Designing a minibinder against a DUF4440 protein

The target was a DUF4440 domain-containing protein from Eubacteriales, or possibly one domain of it. Its site centered on two stretches of strand and loop, I36 to G42 and V90 to Q103, with F15, M19 and F50 contributed by helices.

Target sequence: MSQEEKMVLETYQSFQQAMIDKDMDQLRKLTRESVIFTHMSGKKQTRDEFFDDIKNGILNYYQSNLLEVRITYEKPYFHLTGMSELKAKVYGITGTWRLPINQYYMKINGRYLLTGKEDL

The starting binder, 66 residues long: QEVDADALIAKARREAKKRGVSTGKVLMQFLADDADIRKNLSEEGIEKISKAIQESGWEGADKYNV

Predicted starting complex, target first:
Amino acid sequence: MSQEEKMVLETYQSFQQAMIDKDMDQLRKLTRESVIFTHMSGKKQTRDEFFDDIKNGILNYYQSNLLEVRITYEKPYFHLTGMSELKAKVYGITGTWRLPINQYYMKINGRYLLTGKEDL
Amino acid sequence: QEVDADALIAKARREAKKRGVSTGKVLMQFLADDADIRKNLSEEGIEKISKAIQESGWEGADKYNV
Repeated sequence: MSQEEKMVLETYQSFQQAMIDKDMDQLRKLTRESVIFTHMSGKKQTRDEFFDDIKNGILNYYQSNLLEVRITYEKPYFHLTGMSELKAKVYGITGTWRLPINQYYMKINGRYLLTGKEDL
Repeated sequence: QEVDADALIAKARREAKKRGVSTGKVLMQFLADDADIRKNLSEEGIEKISKAIQESGWEGADKYNV
């Protein structure tokens, strides 16, 4: 795994931990404002809508394990795909969920940020 | 005011069959899209829905970024 791919993976892991910790500052630092989140319900939310749902306890994340991961460079972005196992309570339902993950990252001002497909 | 969980599950099964997706995915969509459903489920209703989601399995055709 290249150094850039390791930094993308580190950003992914930091973002997952920030969701678990409900760390709004870290969540904002690791993402572009324009990102649209598509989560397991199929619902699409703006960044602020998604972060508000975490803050207000509508979405709660307890553990996140990346079971499979592939990172490829597709100029100008890194494409992260994989399989995630989440322990979460979402919309009042507690469970362990296996989700195919599809994310895009761009290097912006020396940092690797999660971005939306619509930015590409 | 109280949501009838059995009726909601039955509705989700019909919708899931029409769409070719799992009942659990449809139930999660109902919960995500309608705060009144979430607010008006009893503890017993939540348990029934949770069991129905777990029993149907989760199969995502969509790609998720969270």

The binder's second helix (M28, L31, A32) and third helix (R38) gathered around target Y91, while I53 in its fourth helix met target I93. In the loop that followed, W58 lay against target M40 and L99, and the tail, K63 to V66, ran along the target's strands, making backbone hydrogen bonds.

Every structure and binding outcome here was computed, and none was measured. Each variant was built on the best design so far, called the baseline, and substitutions always refer to the binder. They came in groups, so explanations are inferences and no single substitution can take the credit or blame.

K25Q+M28L+Y64A raised computed binding and became the baseline. On the second helix, Q25 found target S41, and L28 settled against target M40 and S41, giving up methionine's reach to V90, Y91 and W97. In the tail, A64 kept only target M40 and lost the tyrosine's backbone hydrogen bonds. The fourth helix, however, gained contacts with target I93 and T94, so shedding a bulky ring may have let the binder seat differently.

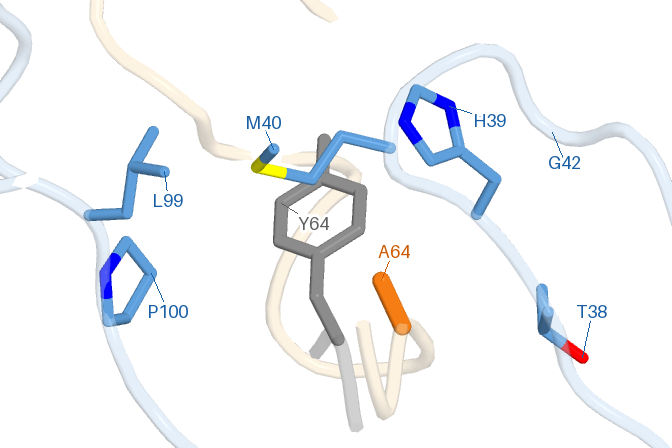
Y64A near target T38, H39, M40 and P100, with the old side chain gray, the new one orange and target residues blue. Each close-up shows one of several predicted models, with close polar atoms joined by dashes; only those that persist from model to model count as bonds in the text.

With L31K+A32I+A64T, computed binding fell sharply. K31 added a hydrogen bond to the backbone of target Y91, I32 stayed against that residue, and T64 traded target M40 for bonds to P100 and N102. Binder R38 lost its hold on Y91, perhaps crowded out by the new side chains nearby.

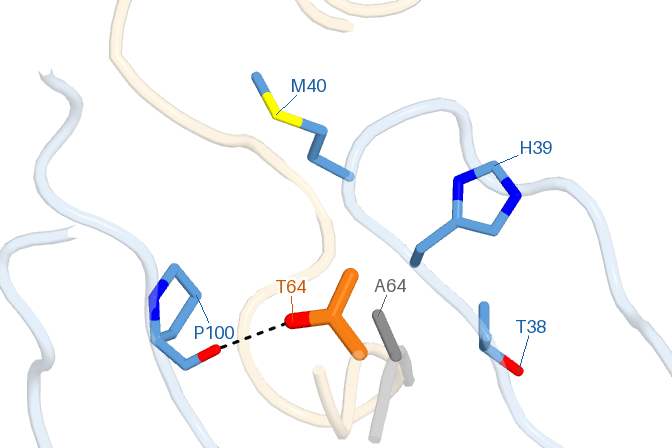
A64T beside target T38, H39, M40 and P100.

I46K+W58F+K63Y sent computed binding up, and all three were carried forward. F58 gave up tryptophan's hydrogen bond to the backbone of target R98 but added W97 to its contacts with M40, L99 and P100. The smaller, wholly nonpolar ring plausibly fitted this greasy patch better. Y63 rested on target T38, which lysine had only grazed, and K46 still touched target I93, presumably through its hydrocarbon stem.

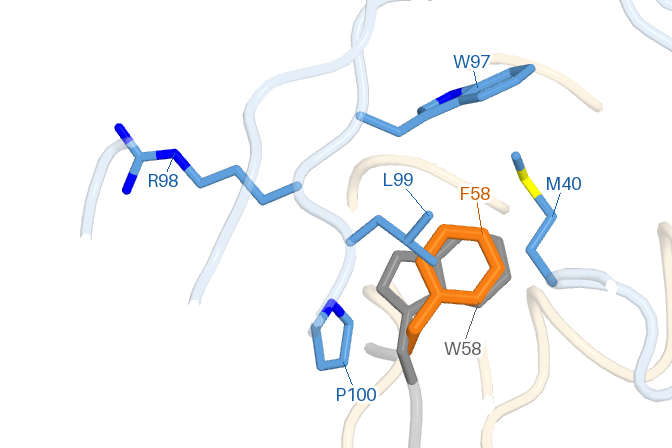
W58F among target M40, W97, L99 and P100.

Computed binding dropped steeply for L28H+F58Y+A64Y. The binder shifted, and all three new rings merely brushed the target. H28 and Y58 brought polar groups where leucine and phenylalanine had shared target M40, and Y64 restored bulk to the tail; any of these could have unseated it.

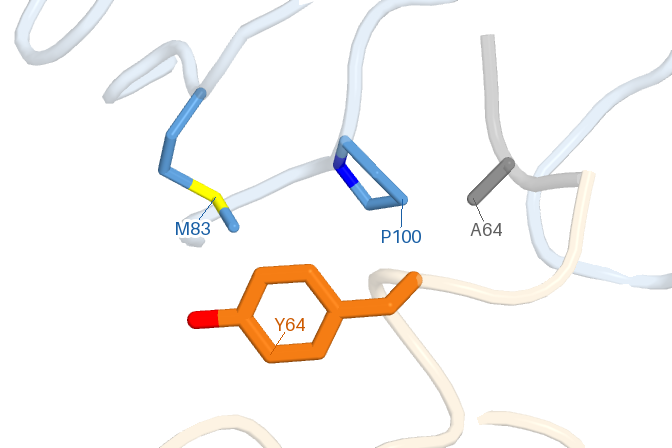
A64Y near target M83 and P100, with the old binder laid onto the new pose.

I53V+D62S+V66F lowered computed binding. V53 still met target W97, and S62, like the aspartate, hardly reached target N102. At the tail's tip, F66 gained target L99 but lost F37 and the backbone bond to M40. Binder Y63 and N65 also lost contacts, suggesting that the large ring had pulled the tail out of place.

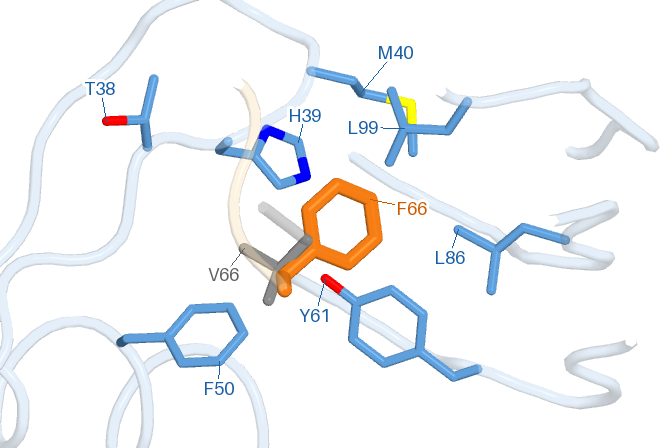
V66F with target H39, M40, F50 and L99.

Q25I+L31R+F58I brought a large fall in computed binding. No reliable bound arrangement emerged, so there were no new contacts to read. The baseline residues had covered target S41 and G42, Y91 and I93, and the M40 patch respectively, so several parts of the interface were altered at once.

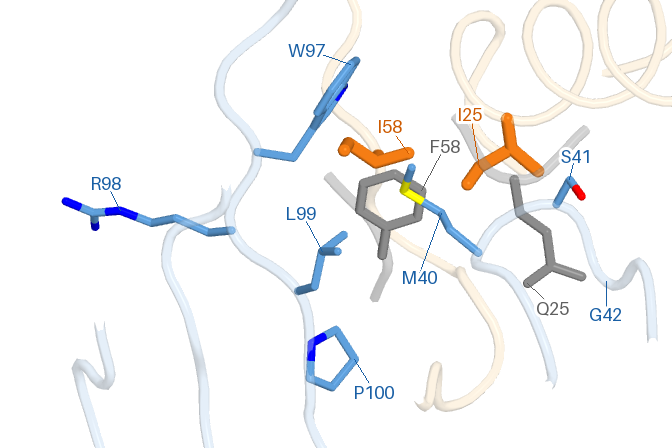
F58I and Q25I with target M40, S41, G42, W97 and L99.

Under A32G+S50N+Q54E, computed binding rose, making this the baseline. On the fourth helix, N50 hydrogen-bonded to target W97, replacing serine's bonds involving T94 and W97, while E54 largely withdrew from W97. G32 scarcely touched target Y91, but binder L28 now reached both V90 and Y91. Removing a methyl group may have let the second helix lean closer.

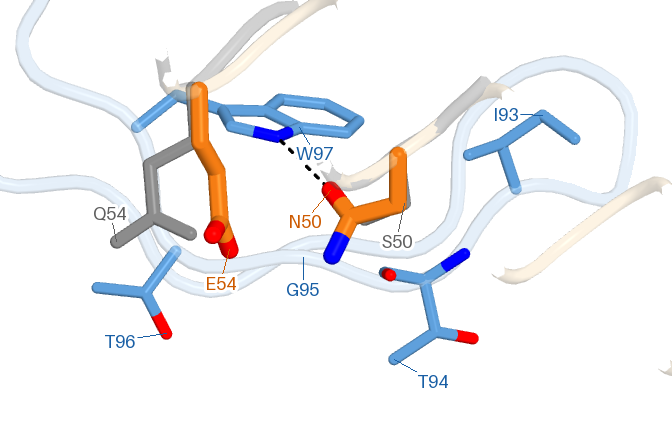
S50N and Q54E along target I93 to W97.

L28K+N50E+F58Y drove computed binding far down. The binder could not be placed with confidence. A charge had replaced the leucine beside target M40 and V90, another had replaced the amide bonded to target W97, and the ring at 58 had gained a hydroxyl. Burying such groups without partners is generally costly.

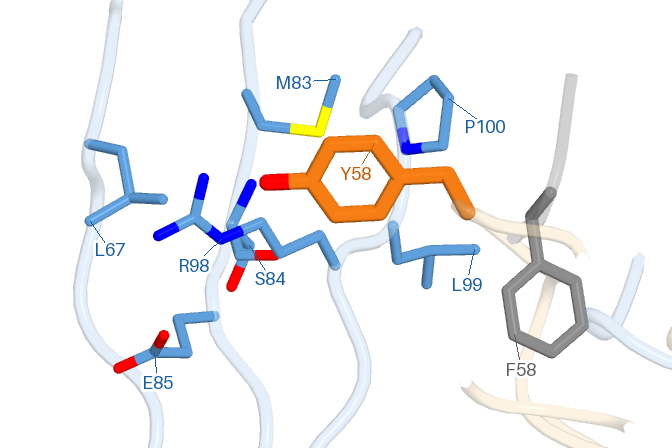
F58Y near target R98, L99 and P100, with the variant laid onto the earlier design's pose.

For I49L+I53M+F58Y, computed binding was also much lower. Y58 kept phenylalanine's partners this time, and M53 added target I93 to W97. But L49 let go of I93, binder N50 lost its hydrogen bond and binder L28 left target Y91. Even swaps among nonpolar residues seemed able to disturb the fourth helix's fit.

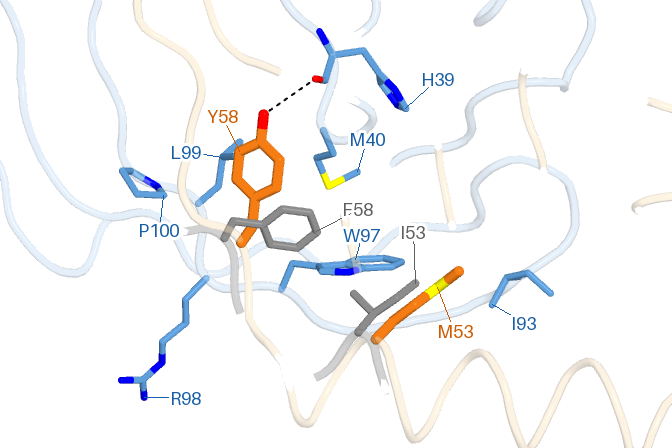
F58Y and I53M with target M40, I93, W97 and L99.

L28A+G32E+L41M cut computed binding heavily. The short A28 no longer reached target V90, although E32 met target K43 and Y91, and binder M41, in a loop, engaged target I93. Binder N50 and F58 both lost target W97, which may have outweighed those gains.

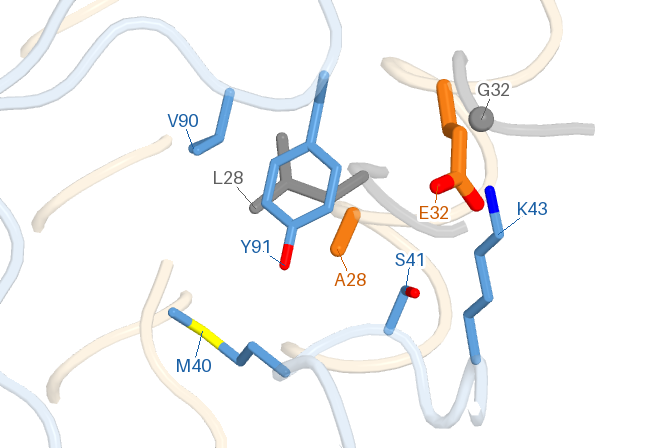
L28A and G32E near target M40, K43, V90 and Y91.

Computed binding went down with Q25M+L28F+G32A. M25 kept glutamine's contacts with target S41 and G42, F28 exchanged target Y91 for I93 and W97, and A32 touched Y91. The contacts offered no clear reason for the decline, though extra bulk on the second helix may have fitted less comfortably.

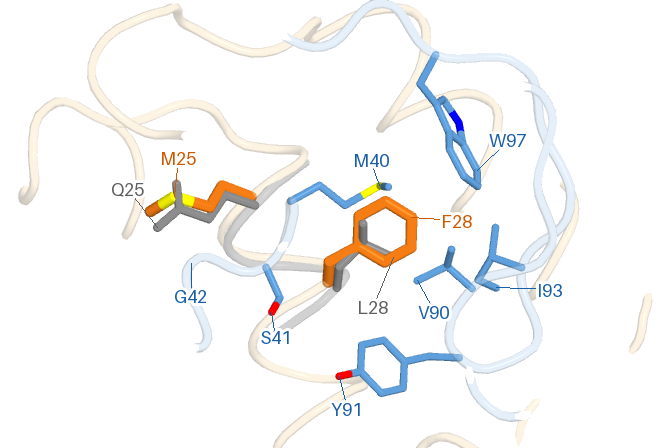
L28F and Q25M with target M40, S41, G42, V90 and W97.

L31A+K46L+I53V reduced computed binding greatly. A31 lost target Y91, L46 only skimmed target G92 and I93, and V53 stayed on target W97. Binder L28 also left V90 and Y91, and N50 lost its bond to W97. The shorter side chains apparently left the target's V90 to I93 stretch poorly held.

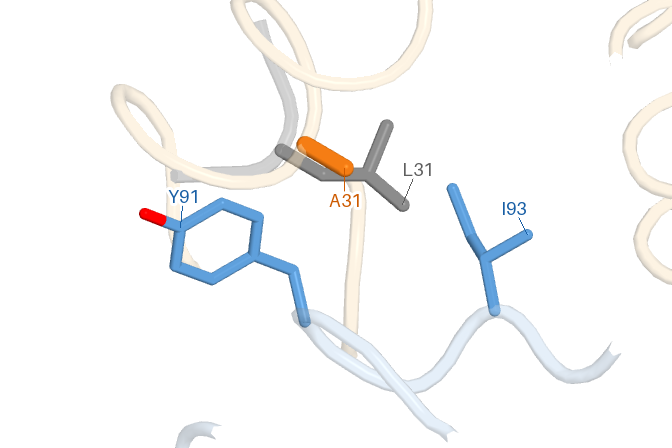
L31A beside target Y91 and I93.

Q29D+R38H+F58W produced a steep drop in computed binding. D29 remained peripheral, while H38 gained a hydrogen bond to the backbone of target Y91. W58 recovered its bond to the backbone of target R98 but lost W97, and binder L28 lost Y91. The added bonds did not appear to repay the lost aromatic contacts.

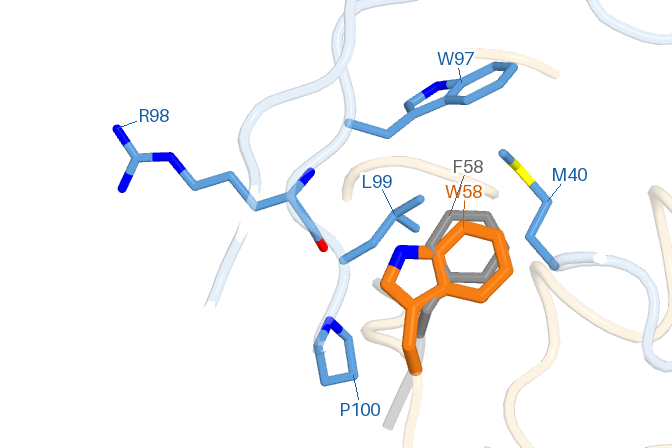
F58W among target M40, W97, R98 and L99.

With Q25E+L28M+Y63M, computed binding plunged. The binder moved, although M28 retained leucine's partners. E25 drew back from target S41 and G42, and M63 turned to target H39 and M40, vacating L99 and P100, where the baseline's tyrosine now lay. With binder F58 also off L99, losing that ring may have loosened the whole loop.

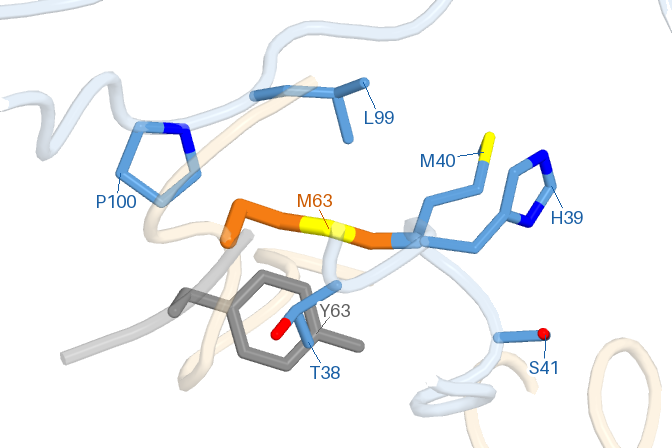
Y63M with target H39, M40, L99 and P100.

E54H+F58M+N65Y left computed binding far below the baseline. H54 gained contacts with target T96 and W97, but the flexible M58 held only target M40. Y65 lost target F37 and the backbone and side-chain hydrogen bonds to T38. Asparagine's small amide can bond to a strand's backbone in a way tyrosine probably could not copy.

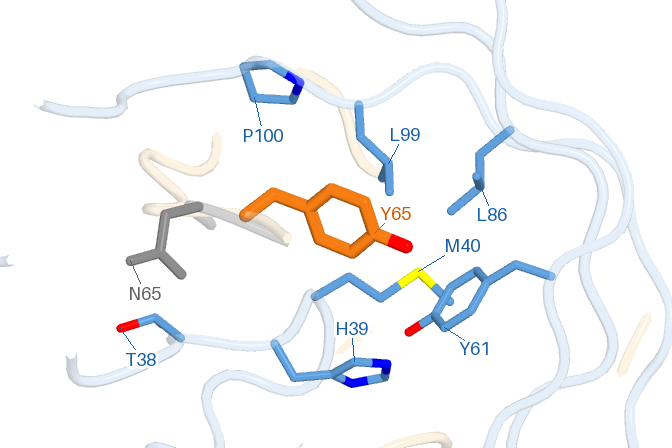
N65Y near target T38, H39 and M40.

Computed binding sank a long way with L28F+N50S+D62P. F28 again left target Y91 and reached W97, and S50 bonded to the backbone of target T94 instead of W97. P62 gave up the hydrogen bond that aspartate made to target N102 in this baseline. Binder N65 lost target Q103 too, consistent with proline restricting the tail's path.

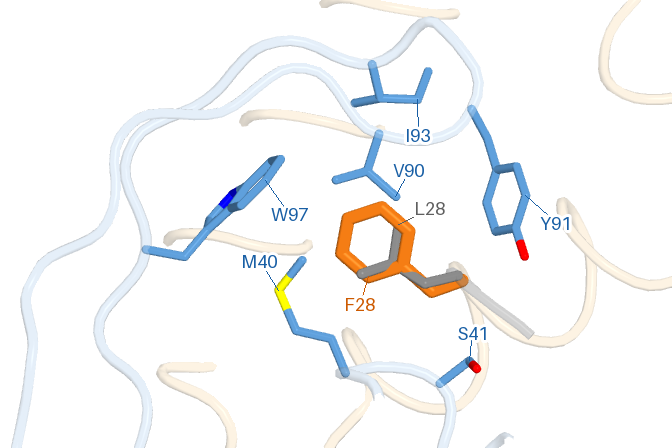
L28F among target M40, S41, V90, Y91 and W97.

Q25G+K46A+A61G took computed binding down sharply. G25 and A46 were too short to maintain contact with target S41 and I93 respectively, and binder L28 lost target M40. Position 61 had no lasting contact either way, though glycines there and in the helix may have added unhelpful flexibility.

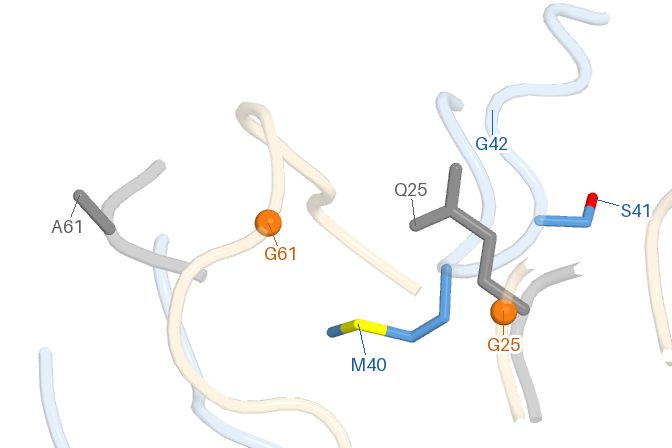
Q25G and A61G, with target M40, S41 and G42.

G32I+I49Y+N50P caused a large decline in computed binding. I32 met target K43 and Y91 while binder L28 lost V90 and Y91, as though the two competed for space. Y49 left target I93. P50 touched target I93, T94 and W97, but proline lacks asparagine's side-chain amide and can strain a helix.

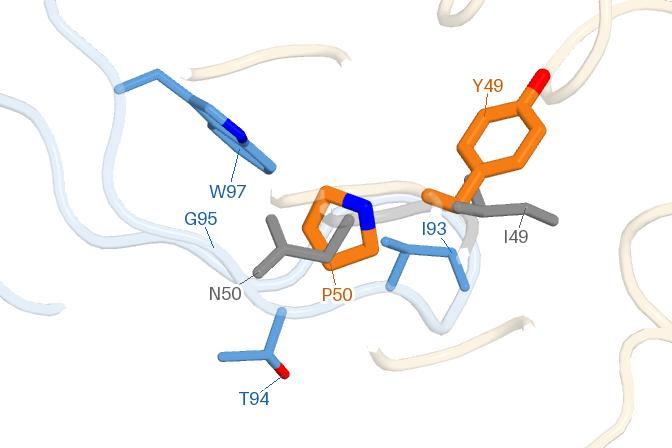
N50P and I49Y near target I93, T94 and W97.

R38K+F58S+A64M pushed computed binding far lower. K38 stayed on target Y91 and added G92, and M64, like alanine, made only glancing contacts. S58 touched just target P100, abandoning M40, W97 and L99. Uncovering that nonpolar patch was the likeliest cost.

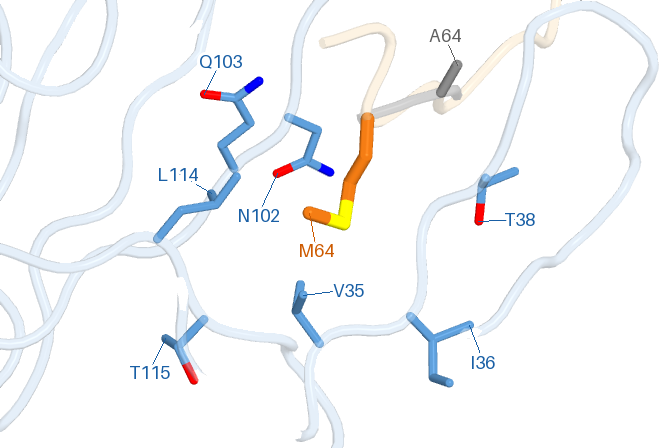
A64M near target I36, T38, N102 and Q103.

The best design overall combined K25Q+M28L+Y64A, I46K+W58F+K63Y and A32G+S50N+Q54E. Its computed binding was far above the starting design's, and its interface was predicted with confidence.

Its sequence: QEVDADALIAKARREAKKRGVSTGQVLLQFLGDDADIRKNLSEEGKEKINKAIEESGFEGADYANV

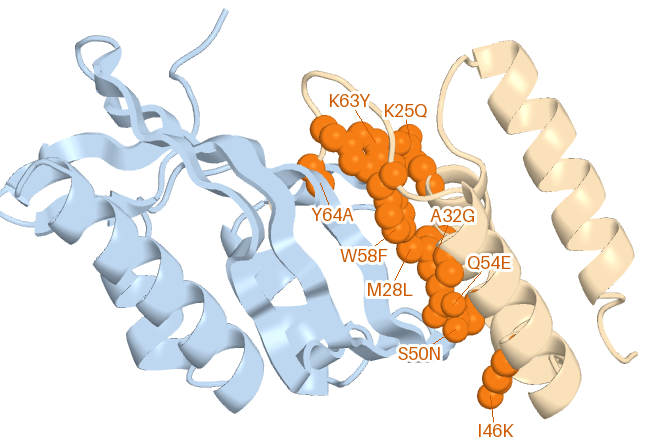
The whole final complex, with the target pale blue, the binder pale orange and side chains that differ from the start as orange spheres.

The predictions favored closely fitted nonpolar side chains at the center: binder F58 against target M40, W97 and L99, and L28 between target M40, S41, V90 and Y91. Every later variant replacing either did worse, though always alongside other substitutions. Around them, the favored arrangement had binder L31 and R38 on target Y91, the long K46 and branched I49 on target I93, and I53 on target W97. Neutral amides suited positions 25 and 50, facing target S41 and W97.

In the tail, the predictions favored D62 bonded to target N102, an aromatic Y63 over target L99 and P100, N65 bonded to target T38, and a compact V66 against target F37, H39 and F50. They leaned against bulk at binder positions 32, 64 and 66, polar or charged groups at 28 and 58, proline at 50 or 62, and new hydrogen bonds gained at the expense of the fit around target Y91 and W97.